Designing a nanobody against a DUF433 protein

The target is a DUF433 domain-containing protein from Rhodohalobacter, and the sequence used here may be just one domain of it.

Target sequence: MAPGNNPIEKRKDVLGGTPVFKSTRVPVSTFFEYLELGHTINDFLNDFPTVSREQAIQVLEKFKDQLLQPQ

The site is largely helical, with a greasy patch formed by Phe32, Leu35, Leu60, Phe63 and Leu67 beside the polar Lys62 and Gln66. Loops add Ile8 and Lys10 near the start of the chain, and Pro70 and Gln71 at its end. The binder is a nanobody of 121 residues, with three variable loops, CDR1 to CDR3, on a supporting framework.

Starting design: QVQLVESGGGLVQAGGSLRLSCAASGYTDGILMMGWFRQAPGKEREGVAAMLLFIDKPLYADSVKGRFTISRDKGKNTVYLQMDSLKPEDTATYYCAALPLEDLVTMDLHWGQGTQVTVSS

Predicted complex (target, then binder):
Amino acid sequence: MAPGNNPIEKRKDVLGGTPVFKSTRVPVSTFFEYLELGHTINDFLNDFPTVSREQAIQVLEKFKDQLLQPQ
Amino acid sequence: QVQLVESGGGLVQAGGSLRLSCAASGYTDGILMMGWFRQAPGKEREGVAAMLLFIDKPLYADSVKGRFTISRDKGKNTVYLQMDSLKPEDTATYYCAALPLEDLVTMDLHWGQGTQVTVSS
Repeated sequence: MAPGNNPIEKRKDVLGGTPVFKSTRVPVSTFFEYLELGHTINDFLNDFPTVSREQAIQVLEKFKDQLLQPQ
Repeated sequence: QVQLVESGGGLVQAGGSLRLSCAASGYTDGILMMGWFRQAPGKEREGVAAMLLFIDKPLYADSVKGRFTISRDKGKNTVYLQMDSLKPEDTATYYCAALPLEDLVTMDLHWGQGTQVTVSS
């Protein structure tokens, strides 16, 4: 199931189909790597300005939603 | 081939403790989240606890906060669920779940076989 407001997409012509933030060429894995290295969401958004704060927050909320909704 | 291997279930009296473990293997692109869901007969499968592996952040359902603790081994795809102050209503089959990077768009969880936890009064 893919909701209409999914902040993540794959496009064959973008980085070989790597998951990216919707309407950008920024890999979502880059965001995770920033966080893993101890950088803030603000640090990431400053370096990748085509990604909105809303998109970054929505990605993190997908994990919480997956846990809290019935499966 | 990818696998989730659970262990640690059993029978325990109310007020007791159990520790579950789950090890993932065969995931080449990394795992973003691992955790546990549970299902009692006649009920929907519900989330219990999860670990966001990329930031070591635990998430808990309200019903287990303060009683259950999820933890992980650094540098491995293994998570643990310490279950304390167990109640009969915690009786369920507990399933390990993982979200690998390749399934991020769909949020399709990979599931273990389940381990039975039975809490008697």

Residues are numbered sequentially along each chain, without an antibody numbering scheme. Every structure and effect described here comes from computer prediction, and none is measured. Each design makes replacements in the binder and is compared with the parent, the best design up to that point.

With M107Y, does the binder become less sticky toward the target? No, it is predicted to become stickier. In CDR3, Met107 lies against the target's Lys62, Phe63 and Gln66, with a backbone hydrogen bond to Gln66. Tyrosine keeps all this, reaches the target's Ile8 and hydrogen-bonds to the backbone of its Val59. A broad ring with a polar tip seems to suit this partly greasy spot, although a few contacts elsewhere fade. This design becomes the parent.

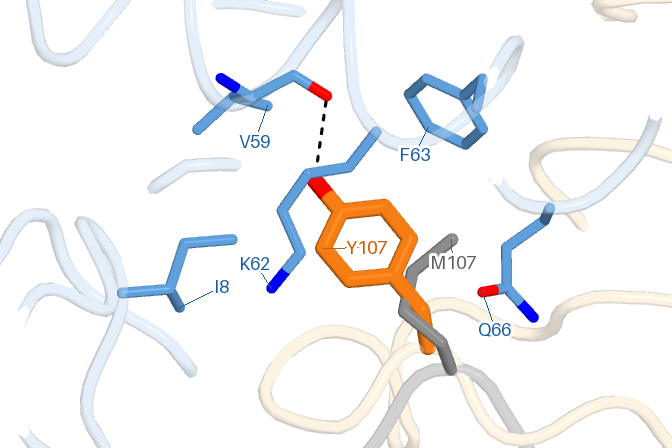
M107Y beside the target's Ile8, Val59, Lys62, Phe63 and Gln66, with the old side chain gray, the new one orange and target residues blue. These views use one predicted model apiece and draw its polar contacts as dashes; some don't hold up in repeat predictions, and the text doesn't count them.

What does Y107F/L109E mean for binding? Greatly reduced binding is predicted. Phenylalanine lacks the hydroxyl of Tyr107, and glutamate puts a charge where CDR3's Leu109 only grazes the target's Gln66 and Gln71. The complex cannot be modelled reliably, so we have no new contacts to read and cannot blame either replacement alone.

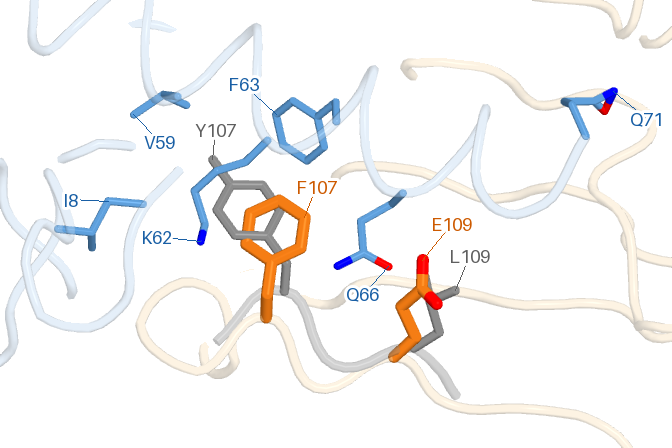
Y107F/L109E with the target's Val59, Lys62, Gln66 and Gln71.

Were the binder to carry L109H, how would it fare against the parent? Likely far worse. Histidine presses closer to the target's Gln66 and hydrogen-bonds to its backbone, which sounds helpful. But the framework's Phe37 and Arg45 lose the target's Gln71, including the backbone hydrogen bond from Arg45, and Phe37 meets the target's Leu68 and Gln69 instead. The local gain may come at the price of dislodging the target's tail.

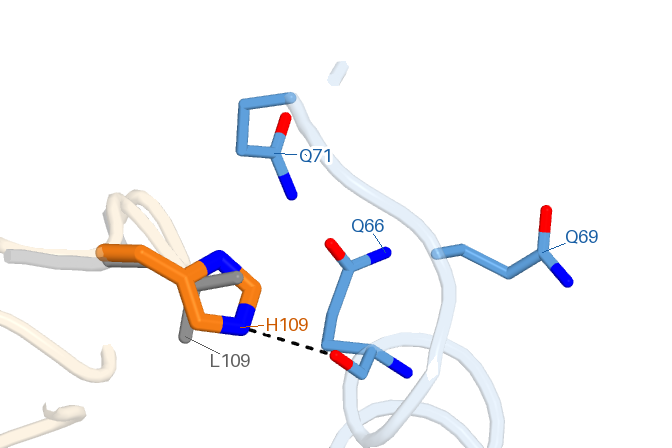
L109H with the target's Gln66, Gln69 and Gln71.

Does L52I make the binder less sticky? Yes, much less, according to the prediction. Leu52 in CDR2 rests against the target's Phe63. Isoleucine is just as large and greasy but branches closer to the backbone, so shape may matter here. With no dependable model of the new complex, that remains a guess.

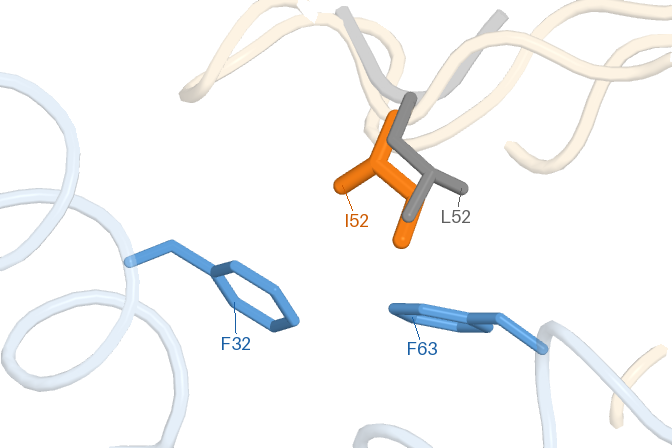
L52I with the target's Phe32 and Phe63.

What is the consequence of F54V? A steep drop in predicted binding. Phe54, also in CDR2, spans the target's Phe32, Leu35, Leu60 and Phe63. Valine is probably too short to cover that hydrophobic surface, though the prediction settles on no clear arrangement to show us.

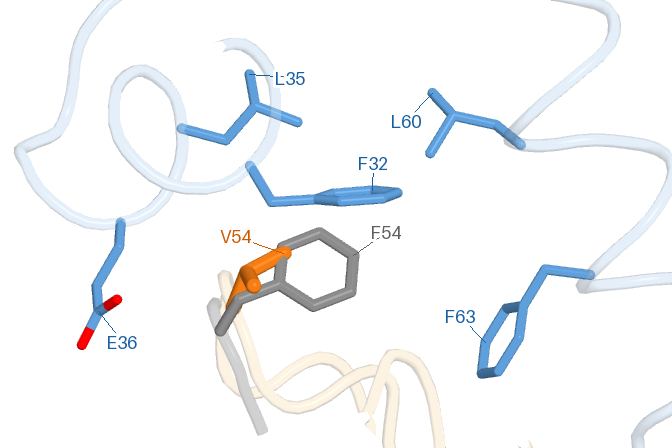
F54V with the target's Phe32, Leu35, Leu60 and Phe63.

How would F54L compare with the parent? It is expected to do far worse. Leucine reaches further than valine, yet the binder again cannot be placed with confidence. Greasiness alone seems a poor substitute for a flat ring that meets the target's Phe32 and Phe63.

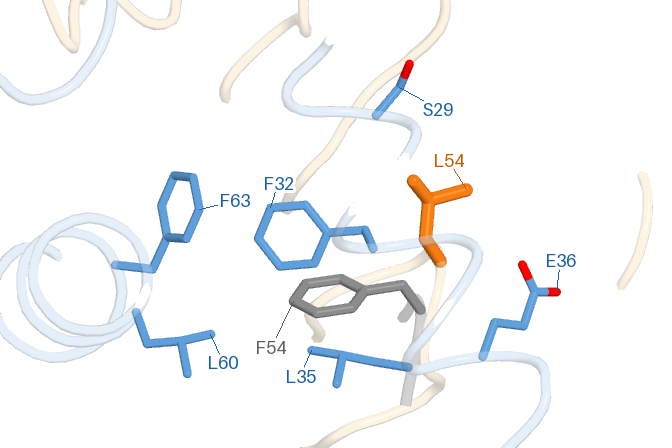
F54L with the target's Phe32, Leu35, Leu60 and Phe63.

Does stickiness fall with K57G/Y107M? No, it is predicted to stay about equal. Position 57 in CDR2 has no lasting hold on the target as lysine or glycine. Methionine at 107 gives up the target's Ile8, Val59 and Phe63, while the binder's Met33 and Leu109 regain Gln66 and its Val105 regains Ile8. Those returns may compensate, or the glycine may help indirectly; the pair cannot tell us which. The parent keeps Lys57 and Tyr107.

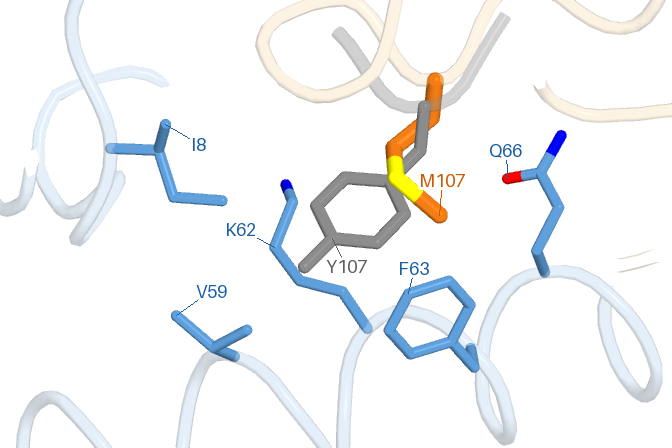
Y107M with the target's Ile8, Val59, Lys62, Phe63 and Gln66.

What does Y107R do to binding? It sharply reduces it in the prediction. Arginine would bring a positive charge next to the target's Lys62, in place of a ring that lies against it. Repulsion is a plausible cause, but the modelled complex is too uncertain to confirm it.

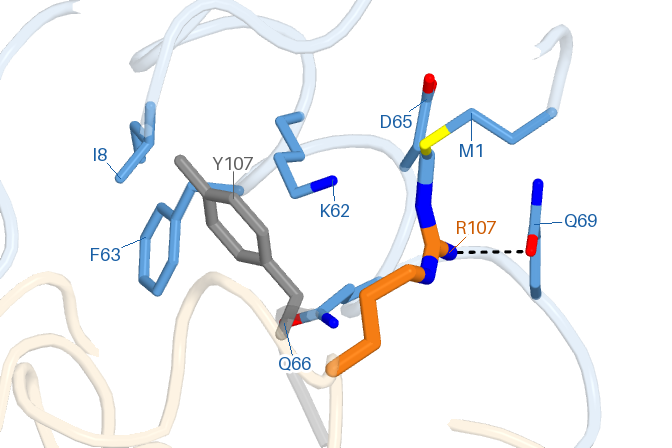
Y107R with the target's Ile8, Lys62, Phe63, Asp65 and Gln66.

How would a binder with Y107T fare? Likely far worse than the parent. Threonine still touches the target's Lys62 and keeps the backbone bond to Gln66, but loses Ile8, Val59 and Phe63. Further away, the binder's Phe54 slips from the target's Leu60 and Phe63, and its Phe37 from Leu67. That wider loosening may matter more than the smaller side chain itself.

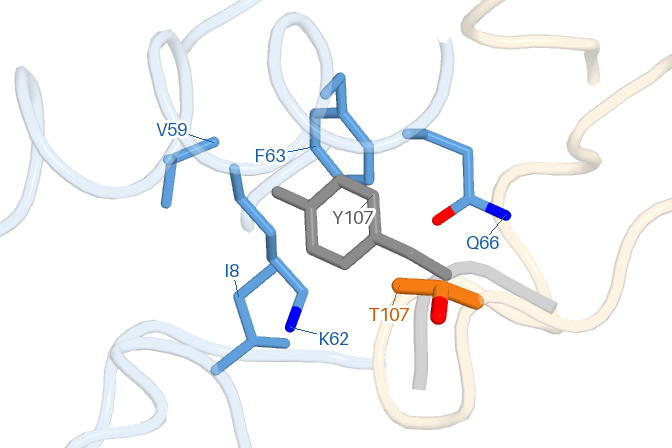
Y107T with the target's Ile8, Val59, Lys62, Phe63 and Gln66.

Is the binder less sticky with F54A/Y107D? Yes, it is predicted to be far less so. Aspartate forms a salt bridge with the target's Lys62 but keeps none of the tyrosine's other contacts, and alanine at 54 touches only the target's Phe32. The binder's Leu32 also loses Phe63, and its Leu104 loses Phe32. We cannot divide the blame, but the salt bridge does not rescue a design missing both rings.

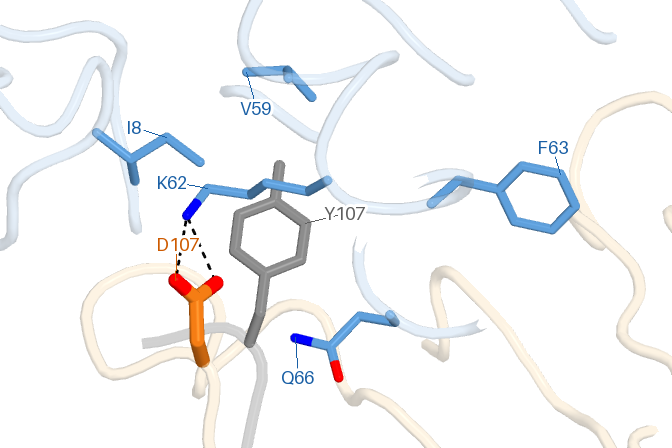
Y107D with the target's Ile8, Val59, Lys62, Phe63 and Gln66.

What follows for binding from P100L? Enhanced binding is predicted. Neither proline nor leucine at this CDR3 position stays in touch with the target, so the contacts do not explain the gain. Proline restricts the backbone, and removing it may let the loop settle more comfortably. This design becomes the parent, carrying Leu100 and Tyr107.

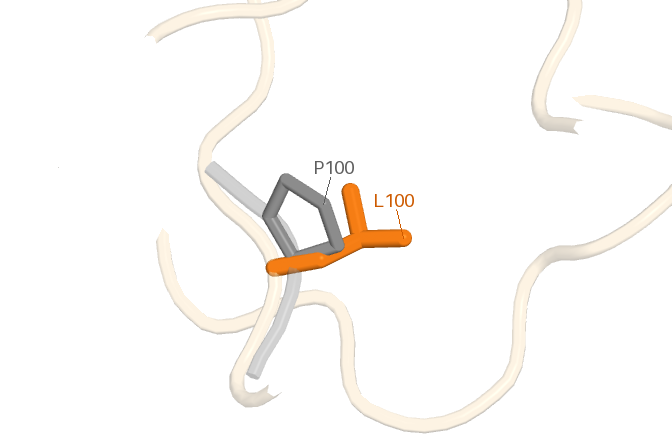
P100L, with no target residue close enough to be drawn.

Where would F54M stand against this parent? Likely far below it. Methionine holds the target's Phe32 but lets go of Leu35, Leu60 and Phe63, and the binder's Leu101 and Leu104 come away from Phe32. As with the other substitutes here, a side chain without the ring appears unable to bridge the patch.

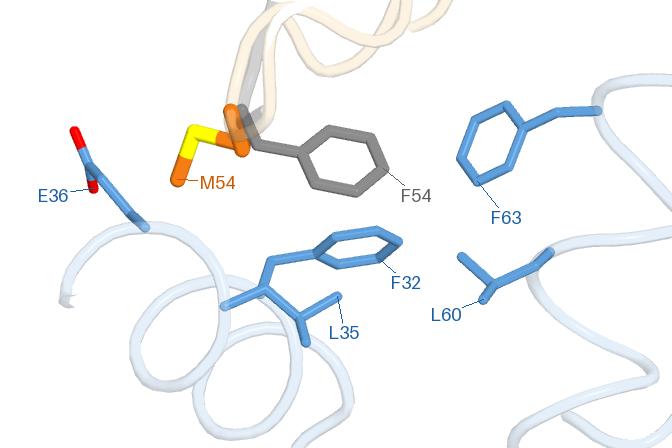
F54M with the target's Phe32, Leu35, Leu60 and Phe63.

Does L59N cost the binder any stickiness? Yes, the prediction has it less sticky. The binder's Leu59, in CDR2, brushes the target's Lys64 and Leu67, whereas asparagine brushes only Leu67. A polar amide may be a poorer neighbour for those carbon-rich side chains, though such faint contacts explain little.

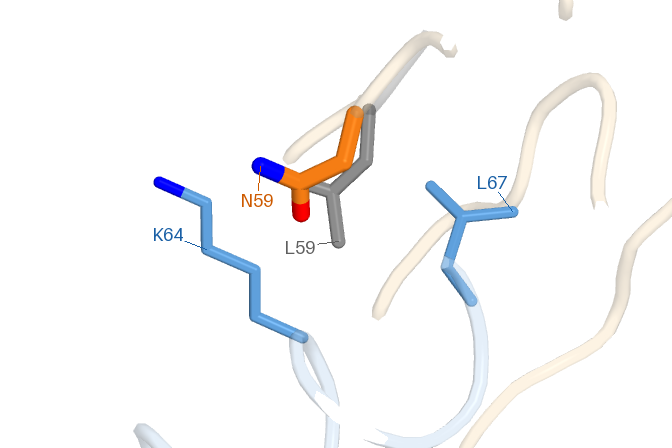
L59N with the target's Lys64 and Leu67.

What is the effect of Y107F/L109I? Reduced binding is predicted. Phenylalanine keeps the target's Ile8, Lys62 and Gln66 but loses Phe63 and the hydrogen bonds to Val59 and Gln66. Isoleucine at 109 sits more firmly against the target's Gln66 and Gln71 than leucine does. The lost bonds are a reasonable suspect, but neither replacement is tested alone.

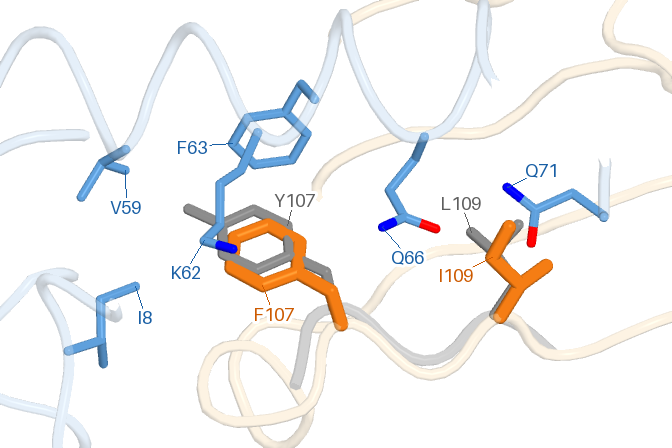
Y107F/L109I with the target's Ile8, Val59, Phe63, Gln66 and Gln71.

How would Y107T fare now that the parent has Leu100? Likely on par with it. Threonine gives up the ring's contacts but keeps the backbone bond to the target's Gln66 and adds another hydrogen bond to that residue. Neighbouring CDR3 contacts shift, and this time the binder's Phe54 stays seated. The same replacement is very costly alongside Pro100, so what position 107 tolerates seems to depend on the rest of the loop. Tyr107 stays.

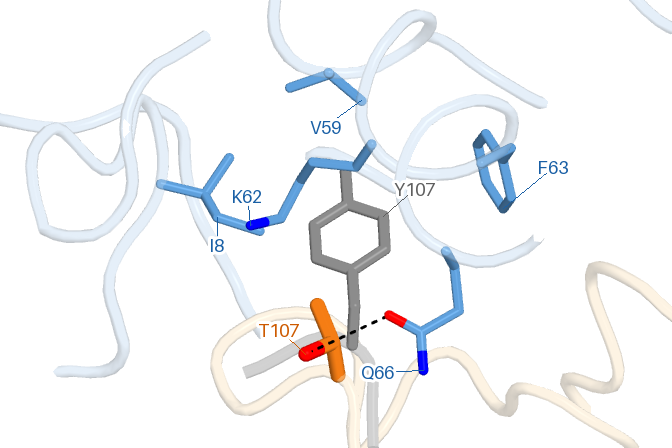
Y107T with the target's Ile8, Val59, Lys62, Phe63 and Gln66.

Does L99F/Y107N leave the binder less sticky? No, about equally sticky, as predicted by the model. Phenylalanine at 99 in CDR3 keeps the leucine's contact with the target's Phe63 and adds Gln66. Asparagine retains the backbone bond to Gln66 and hydrogen-bonds to the target's Lys62, as does the backbone of the binder's Leu104. These gains may together offset the missing tyrosine. The parent is unchanged.

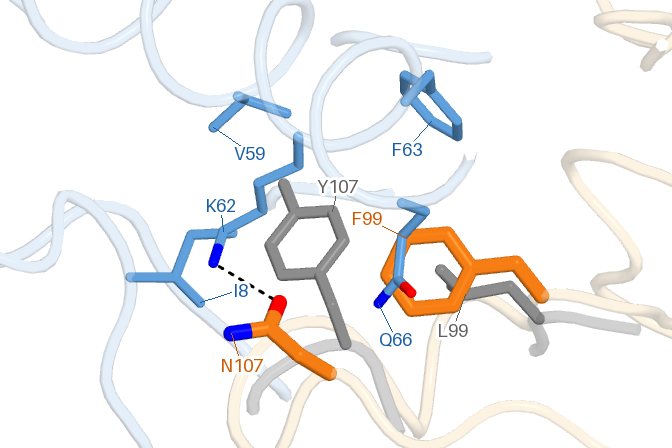
L99F/Y107N with the target's Ile8, Lys62, Phe63 and Gln66.

What does L52F bring to binding? A large predicted reduction. The ring touches the target's Phe32 as well as Phe63, but the binder's Phe54 loses Leu60 and its Leu101 loses Phe32. Extra bulk may crowd the neighbours. Together with the isoleucine result, this suggests a space closely fitted to leucine.

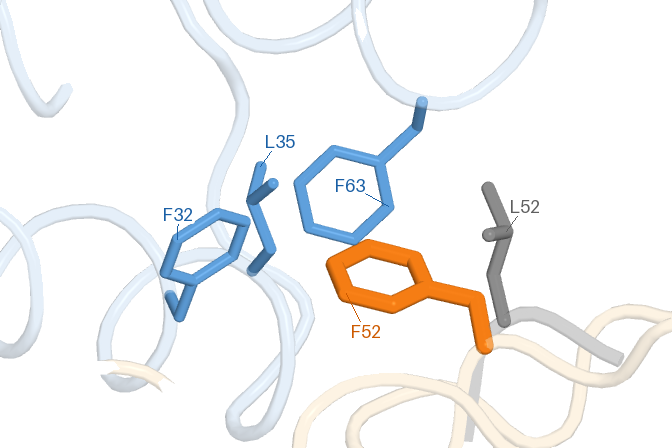
L52F with the target's Phe32, Leu35 and Phe63.

Were the binder to carry L32E/L99V, how would it compare? Likely better than the parent. Glutamate in CDR1 lies against the target's Phe32 and Phe63 just as leucine does, presumably through its carbon stem, and valine at 99 keeps Phe63. The binder's Leu59 now engages the target's Lys64, its Leu104 engages Phe63 and its Leu109 engages Gln66. The binder may be seating more snugly, but neither replacement can take the credit alone. Both are kept.

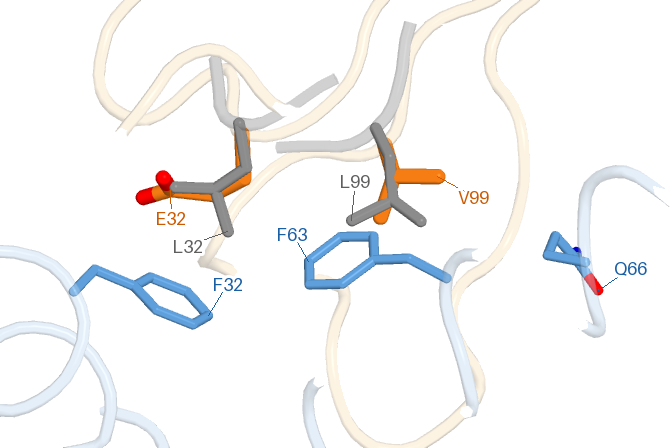
L32E/L99V with the target's Phe32, Phe63 and Gln66.

That design is the best overall. It differs from the start by L32E/L99V/P100L/M107Y, has a confidently modelled interface and is predicted to bind far better.

Final design: QVQLVESGGGLVQAGGSLRLSCAASGYTDGIEMMGWFRQAPGKEREGVAAMLLFIDKPLYADSVKGRFTISRDKGKNTVYLQMDSLKPEDTATYYCAAVLLEDLVTYDLHWGQGTQVTVSS

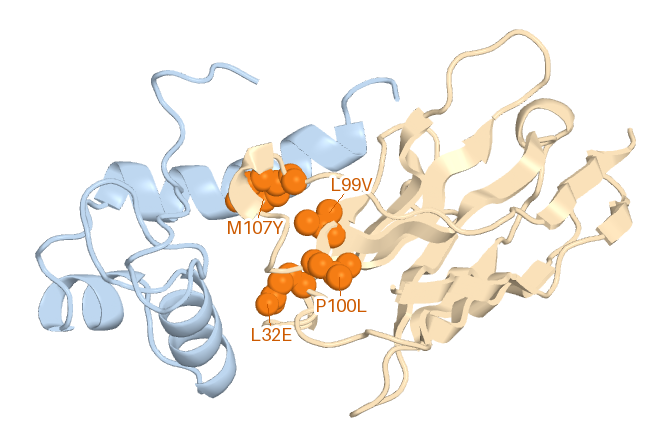
The whole final complex, with the target pale blue, the binder pale orange and the side chains that differ from the start shown as orange spheres.

So what does this target want from a binder? The predictions favor well-fitted hydrophobic cover over its Phe32 and Phe63, with phenylalanine at binder position 54, leucine at 52 and support from Leu101 and Leu104. They favor tyrosine at 107, which combines ring contact with a hydrogen bond to the target's Val59 backbone, although threonine, or asparagine paired with Phe99, matches it when Leu100 is present. They also favor leucine over proline at 100, Glu32 and Val99 as a pair, and leucine at 59 and 109. At the edges, the best design keeps backbone hydrogen bonds from Glu102 and Val105 to the target's Lys10 and Asn6, and from Arg45 to its Gln71.

The predictions argue against smaller, non-aromatic side chains at 54, isoleucine or phenylalanine at 52, asparagine at 59, histidine at 109 and a positive charge at 107 beside the target's Lys62. Above all, they discourage buying a new local contact at the cost of the hold on the target's hydrophobic patch or its tail.